Editing a minibinder against a dinitrogenase iron-molybdenum cofactor protein

The target, a dinitrogenase iron-molybdenum cofactor protein from Bacillota, or possibly one domain of it: MMKIAVAAEGDKVSLHFGKCPEFRVFHVEGGKVQALETLRNPGDEPGAIPDFLAEHGVSVVIAGGMGPRAEKLLKDSGIQVVTGVLGPVEDIVKSYLEGSL

The starting minibinder, 91 residues long: NEEEEDEGLPPEMQMTLDQVKEFLANVLLSARRLFEKHKGSAKGRAEVRELFKAAIDIPKEDIREYITNKRKRRRALDMVDKGYAEVMAAN

Structure prediction before any mutation:
């Protein structure tokens, strides 16, 4: 079981990791999405979001953009970080699982 | 690899050229895929152009703020500008 969190604004990947309204967390087993969980952004205090996602057992974070401190904190927690990703959340998760992202 | 002589930013606030390269590769690929997805829609392509411009402006602001070495900063900005122009020229 792995968890993929996508910084989301509506049905699109957010350009702003720290200010996105929510994280859509896809629970994946055997390369297939088993469940979707939506987590409200806990706030933009330093370290709050990386800690929050780590506590939820997130393995991968996908976002349009992210500052260097957040990226470092996520990576230090063992979370894979993918940035520069645009488009519909479900298309992006599909592409990630297919190895084409 | 040189030791960094960056001007006063804490290490956790430094951005590296490798981070810029990785981000740029991803965003250019994403933009190309979106342009292809909307190739039959003038409205869709116009929306992709606006999204791509917004997506490129974020790293340029970060490069200016988090790469304090002037040569590295110019190199990073040039890479971003070149990548953006190549995608826009094709789309």
């Amino acid at each position: 079981m792995m968890k993929i969190a996508v910084a989301a604004e509506g049905d699109k990947v957010s350009l702003h990791f720290g200010k996105c309204p929510e994280f859509r967390v896809f629970h994946v087993e055997g390369g297939k999405v088993q469940a979707l969980e939506t987590l409200r952004n806990p706030g933009d205090e330093p370290g709050a979001i990386p800690d929050f996602l780590a506590e939820h057992g997130v393995s991968v974070v996908i976002a349009g953009g992210m500052g260097p401190r957040a990226e470092k904190l996520l990576k230090d927690s063992g979370i894979q970080v993918v940035t520069g990703v645009l488009g519909p959340v479900e298309d992006i998760v599909k592409s990630y699982l297919e190895g084409s992202l | 690899n040189e030791e960094e002589e960056d001007e006063g930013l804490p290490p956790e606030m430094q951005m590296t050229l490798d981070q810029v390269k990785e981000f740029l590769a991803n965003v250019l690929l994403s933009a190309r895929r979106l342009f292809e997805k909307h190739k039959g829609s003038a409205k869709g392509r116009a929306e992709v152009r606006e999204l791509f411009k917004a997506a490129i402006d974020i790293p340029k602001e970060d490069i200016r703020e988090y790469i304090t070495n002037k040569r590295k900063r110019r190199r990073a900005l040039d890479m971003v500008d070149k990548g953006y122009a190549e995608v826009m020229a094709a789309n």

The site centred on target residues Thr83 to Gly87, where a strand runs into a loop. The binder's first helix lay along this stretch, while its second reached target Leu15, Leu86 and Pro68. Each step edited the best design so far, the baseline. Every structure and binding effect here was computed, and none was measured.

The first step was A55H, in the binder's second helix, where Ala55 rested against target Leu86. It came out behind in the prediction. The histidine kept that contact, reached target Leu15 and hydrogen-bonded to the backbone of Val85. Placing a bulky, polar ring between leucines may have cost more than the bond returned.

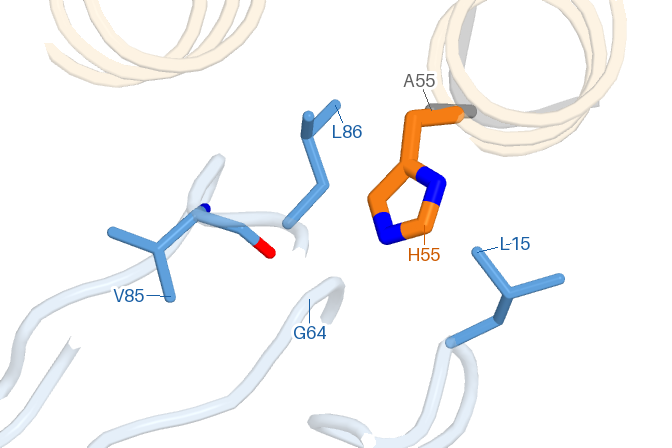
A55H beside target Leu15, Val85 and Leu86, with the old side chain gray, the new one orange and the target's residues blue. In every panel, a dashed line is a polar contact in that particular model; the text counts only contacts that most of the models share.

Next came F23S/I58T. Phe23, in the first helix, lay over target Thr83 and Gly84, and Ile58, in the second, met target Leu15 and His16. The pair fell far behind in the prediction, with no reliable placement of the binder. Both edits traded hydrophobic bulk for a small hydroxyl side chain, and their effects could not be separated.

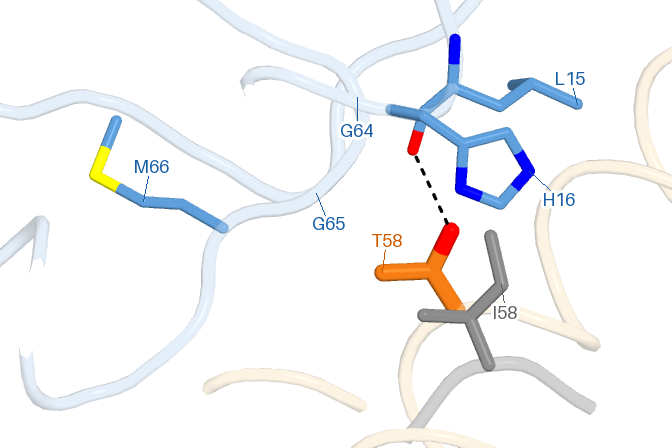
I58T near target Leu15, His16 and Gly65.

F23Q then changed only the ring covering target Thr83 and Gly84. This too came out far behind. Glutamine merely grazed those residues and target Gly65 and Met66, and binder Val27 lost its contact with target Leu86. Glycine leaves the backbone exposed, and a flat aromatic ring probably covers such a surface better than a flexible amide.

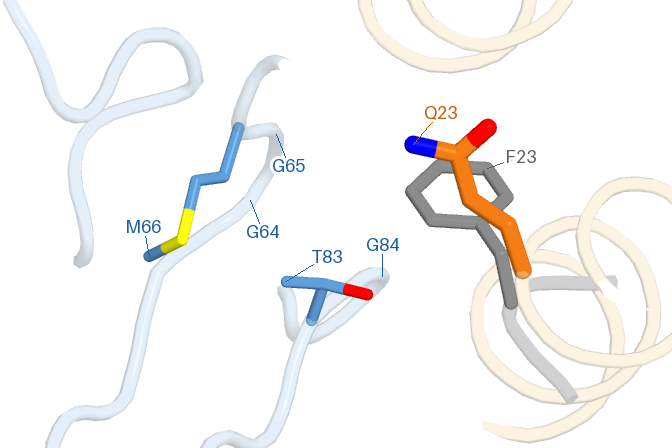
F23Q over target Gly65, Met66, Thr83 and Gly84.

F23G/S30A paired an edit of the same ring with one at Ser30, which touched target Leu86 and hydrogen-bonded to the backbone at Gly84 and Leu86. The prediction put it far behind and gave no dependable pose. Losing the ring could have been enough, though the missing hydroxyl may have contributed.

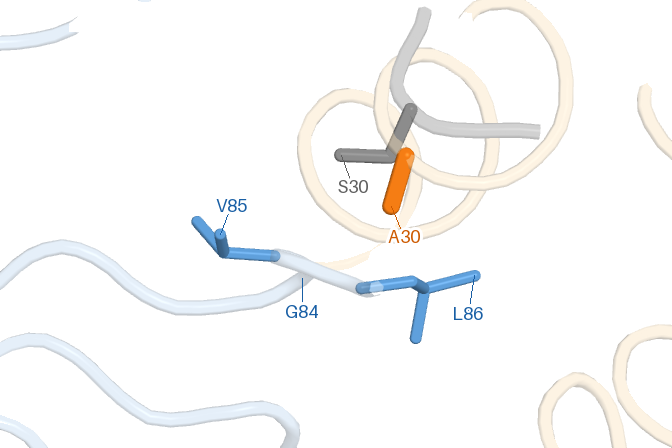
S30A, with the variant laid onto the earlier design's pose, beside target Gly84, Val85 and Leu86.

With A54M, the edit fell on a second-helix alanine that only brushed target Leu15. It came out ahead in the prediction and became the baseline. Methionine settled against the leucine, its longer, flexible hydrophobic chain presumably filling space that a methyl group could not.

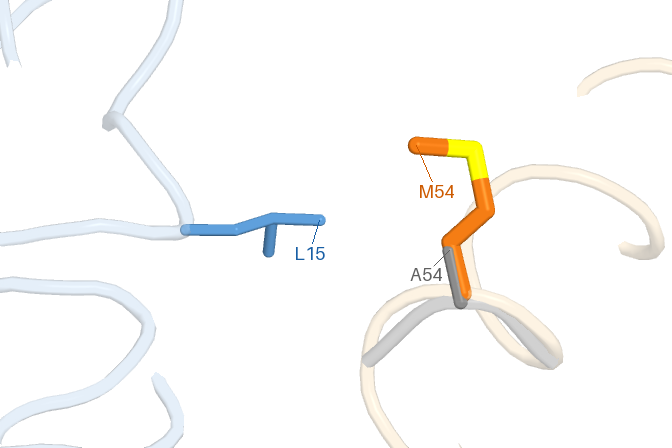
A54M next to target Leu15.

L51E/I58V/P59L altered the second helix, where Leu51 touched target Leu15, Ile58 touched Leu15 and His16, and Pro59 had no lasting contact. The prediction was about level, so the baseline stayed. Glu51 formed a salt bridge with target Lys12, touched Leu86 and bonded to the Gly87 backbone. Val58 kept only Leu15, and Leu59 stayed clear. Binder Phe23 gained target Gly65, but Val27 lost Leu86 and Ser30 its bond to Gly84, so gains and losses may have cancelled.

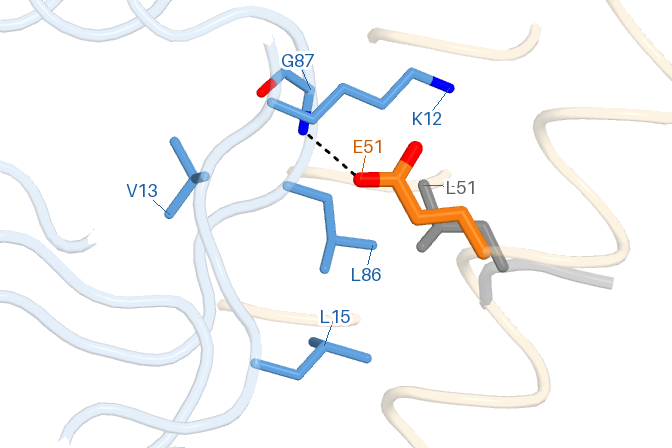
L51E among target Lys12, Leu15, Leu86 and Gly87.

In E22R/S30T, Glu22 had no steady partner, while Ser30 held the target backbone at Gly84 and Leu86. The result was essentially a tie, and neither edit was kept. Threonine retained the Leu86 bond, gave up the one to Gly84 and nestled against Val85 and Leu86. Arg22 sat near target Lys75, and repulsion between them could have masked a benefit.

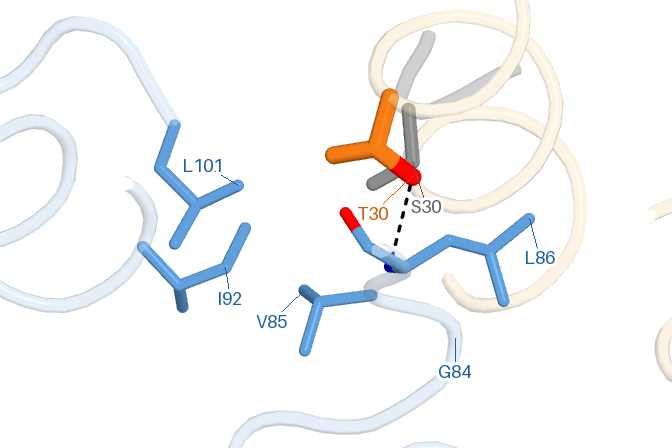
S30T against target Gly84, Val85 and Leu86.

The following step took L51E alone, replacing the leucine that touched target Leu15. It came out behind in the prediction. The salt bridge to target Lys12 formed again, but the Leu15 contact was gone. An exposed ion pair competes with water, and here it apparently did not repay the lost hydrophobic contact.

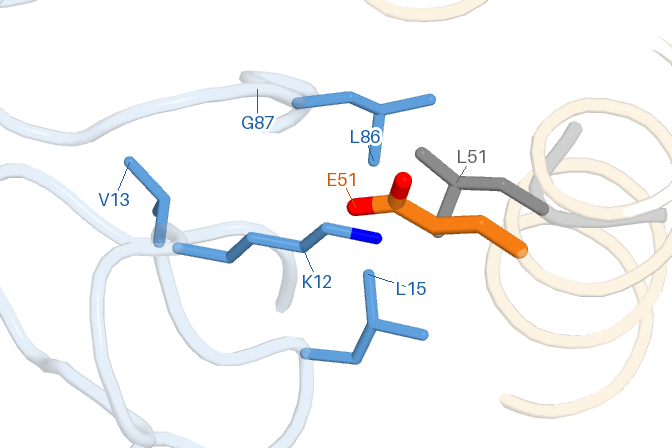
L51E near target Lys12 and Leu15.

E12P/Q14I/N26D involved the binder's opening loop and first helix. Glu12 leaned on target Lys72, Gln14 skimmed Pro68, and Asn26 touched Gly84 while bonding to the Thr83 backbone. The variant landed far behind, without a trustworthy pose. Aspartate cannot donate a hydrogen bond as asparagine does, and proline restricts a loop, but no edit was isolated.

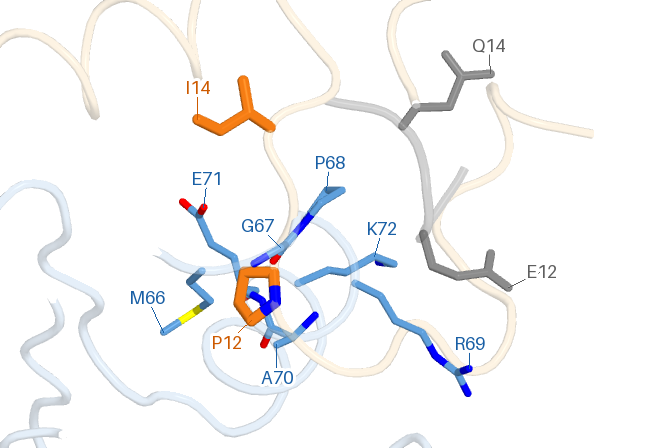
E12P and Q14I, with the variant laid onto the earlier design's pose, near target Pro68, Arg69 and Lys72.

F23Q returned on the Met54 baseline, where the ring still covered target Thr83 and Gly84. Again the prediction placed it far behind. Glutamine made only glancing contact, and binder Val27 once more lost target Leu86, suggesting that the ring also helped seat the neighbouring helical turn.

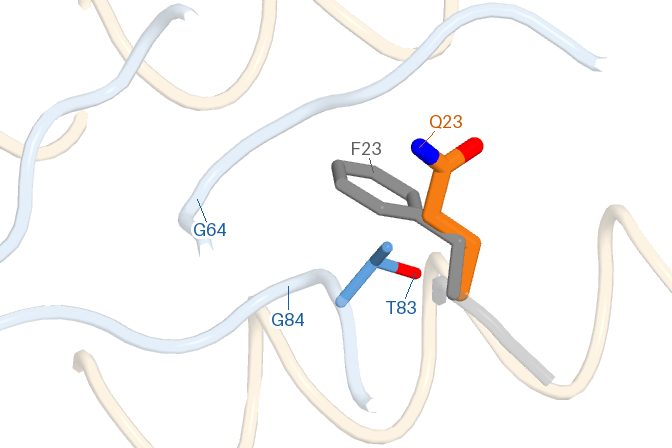
F23Q by target Gly64, Thr83 and Gly84.

Q14E/S30T/L51E followed. Gln14 lightly touched target Pro68, Ser30 bonded to the Gly84 and Leu86 backbone, and Leu51 met Leu15. The combination came out ahead in the prediction, and all three edits entered the baseline. Thr30 fitted against target Val85 and Leu86 with the Leu86 bond intact, Glu51 paired with Lys12, and Glu14 had no steady contact. Binder Ile58 also gained target Gly65. Threonine's extra methyl plausibly helped, but since L51E alone had fallen behind and S30T had been part of a tie, the credit belonged to the set.

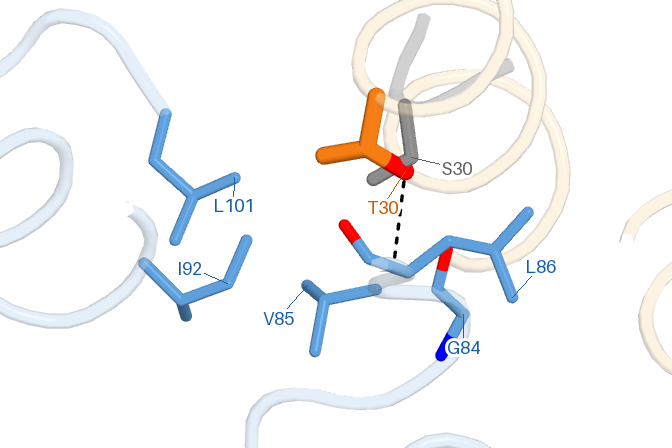
S30T beside target Val85, Leu86 and Ile92.

Then came E22R/A55H/I58V, with Glu22 free of steady contacts, Ala55 against target Leu86, and Ile58 against Leu15 and Gly65. The prediction hardly moved, and the baseline stood. Arg22 again approached target Lys75, His55 spanned Leu15 and Leu86, and Val58 lost Gly65. Binder Thr30 picked up target Ile92, and Glu51 picked up Leu86, perhaps offsetting the like charges and the shorter side chain.

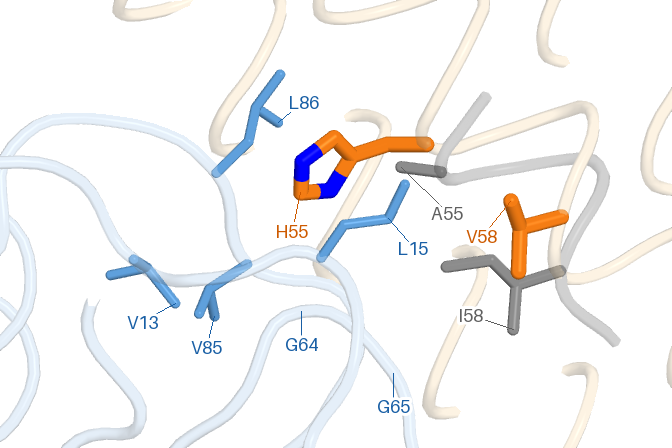
A55H and I58V around target Leu15, Gly65 and Leu86.

T30L replaced the threonine that touched target Val85 and Leu86 and bonded to the Leu86 backbone. It dropped far behind in the prediction, and the binder could not be placed with confidence. Leucine is larger and has no hydroxyl, so crowding, the lost bond or both were the likely cause.

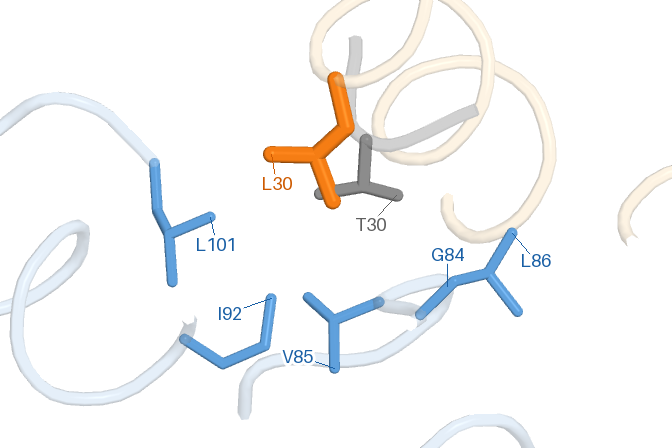
T30L at target Gly84, Val85 and Leu86.

In E12I/I58T, Glu12 had rested on target Lys72, and Ile58 on Leu15 and Gly65. This pair came out ahead and was carried forward. Ile12 held no steady contact, and Thr58 only skimmed its old partners, but binder Met13 now lay against target Pro68. The loop may have resettled, though the contacts explained little. Since Thr58 was tolerated here, F23S looked the likelier source of the earlier F23S/I58T loss.

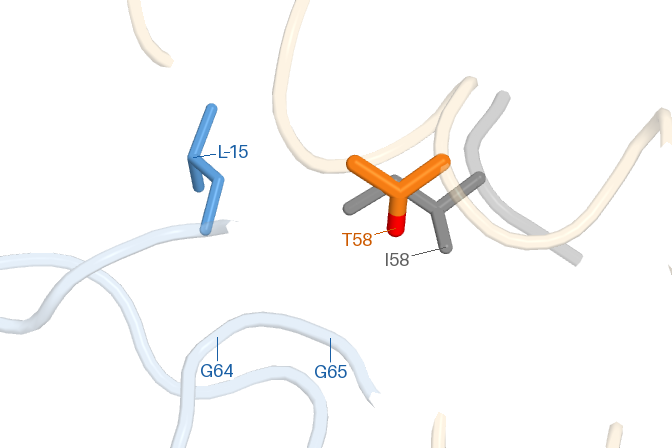
I58T beside target Leu15, Gly64 and Gly65.

V27F enlarged a first-helix residue that touched target Gly84 and shared a backbone-to-backbone hydrogen bond with it. The prediction left it far behind. The pose shifted, with Phe27 meeting target Leu15 instead, and binder Met13, Met15 and Asp62 all lost target Pro68. The ring was probably too large for so close an approach.

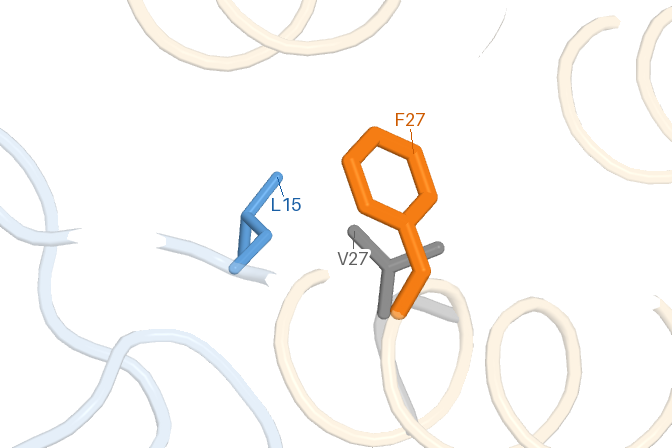
V27F and target Leu15, with the old binder laid onto the new pose.

Y66F removed the hydroxyl from a second-helix tyrosine lying against target Pro68. It finished about even in the prediction, and tyrosine stayed. Phenylalanine made the same contact, which suggested that the hydroxyl contributed little. Aromatic faces commonly stack well on proline.

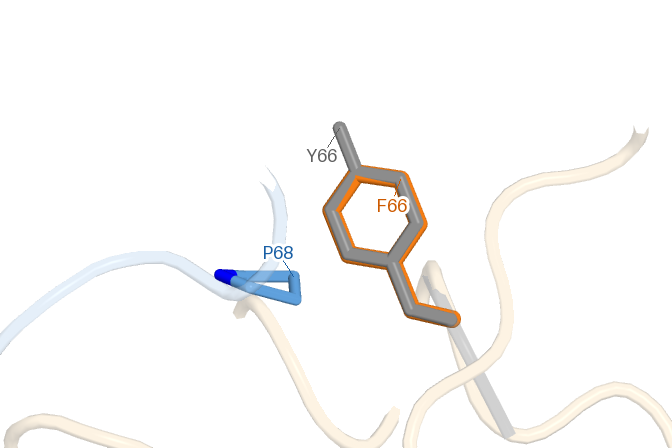
Y66F against target Pro68.

M15R/A31V changed binder Met15, a loop residue on target Pro68, and Ala31, which just reached target Leu86. The variant came out far behind, with no credible pose. Arginine may have been repelled by target Arg69, next to the proline, or valine may have crowded the first helix; the step could not distinguish these.

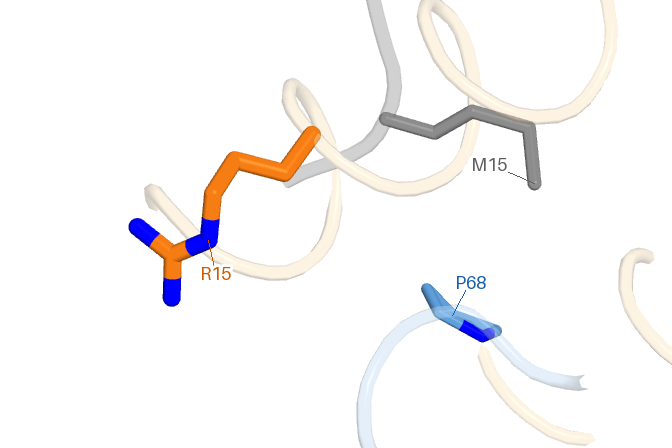
M15R near target Pro68.

V27D/R33Y altered Val27, at target Gly84, and Arg33, which touched target Ser100 and bonded to its backbone. Here too the prediction fell far behind and offered no reliable placement. Burying a carboxylate against the target backbone would be costly, and tyrosine might not reproduce arginine's bond, but neither edit was tested alone.

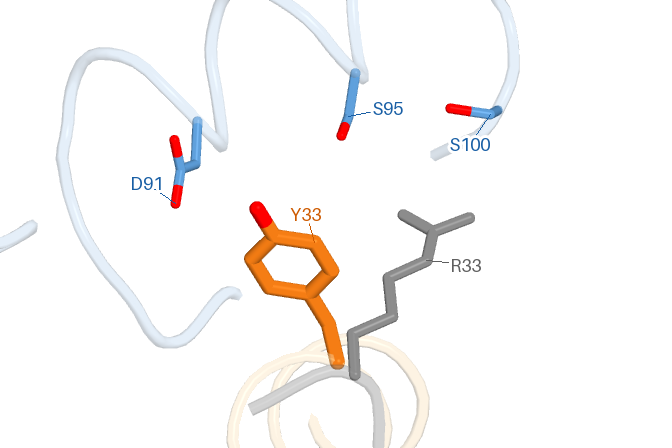
R33Y, with the variant laid onto the earlier design's pose, near target Asp91, Ser95 and Ser100.

F23Q was applied to this baseline as well, with Phe23 still over target Thr83 and Gly84. It came out far behind in the prediction. Glutamine only brushed these and target Gly64 and Gly65, while binder Met15 and Asp62 lost target Pro68. The accumulated edits apparently had not relieved the need for the ring.

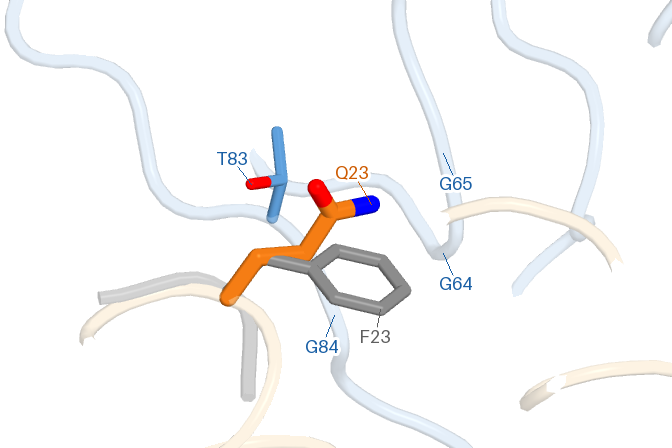
F23Q among target Gly64, Gly65, Thr83 and Gly84.

The best design overall carried E12I/Q14E/S30T/L51E/A54M/I58T. It came out far ahead of the start in the prediction, with a confidently modelled interface.

Its sequence: NEEEEDEGLPPIMEMTLDQVKEFLANVLLTARRLFEKHKGSAKGRAEVREEFKMAIDTPKEDIREYITNKRKRRRALDMVDKGYAEVMAAN

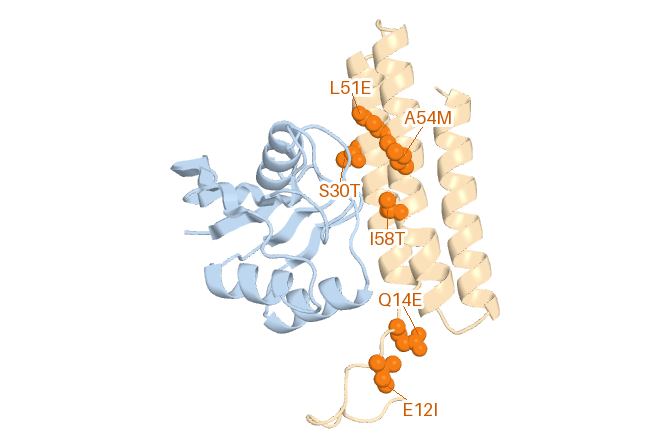
The whole final complex, with the target pale blue, the binder pale orange and the side chains that differ from the start as orange spheres.

The predictions favored a close fit between the binder's first helix and target Thr83 to Gly87. That meant an aromatic ring at binder position 23, a compact hydrophobic residue at 27, and a small hydroxyl side chain at 30, threonine in the best design. Binder Asn26 and Arg33 added backbone hydrogen bonds, Leu34 covered target Leu86 and Gly87, and Lys37 paired with target Asp91, although none of these was tested alone.

Around that core, the predictions favored methionine at binder position 54, which reached target Leu15 when introduced but was not among the final design's main contacts. They accepted either tyrosine or phenylalanine at 66, where binder Met13, Met15 and Asp62 joined it around target Pro68. Position 58 tolerated smaller side chains in combinations, and the salt bridge from binder Glu51 to target Lys12 came out ahead only alongside other edits. What the predictions disfavored most was replacing the ring at 23 with a polar or tiny residue, or forcing bulk into 27 or 30. Histidine at 55 was also a loss on its own, despite its added contacts.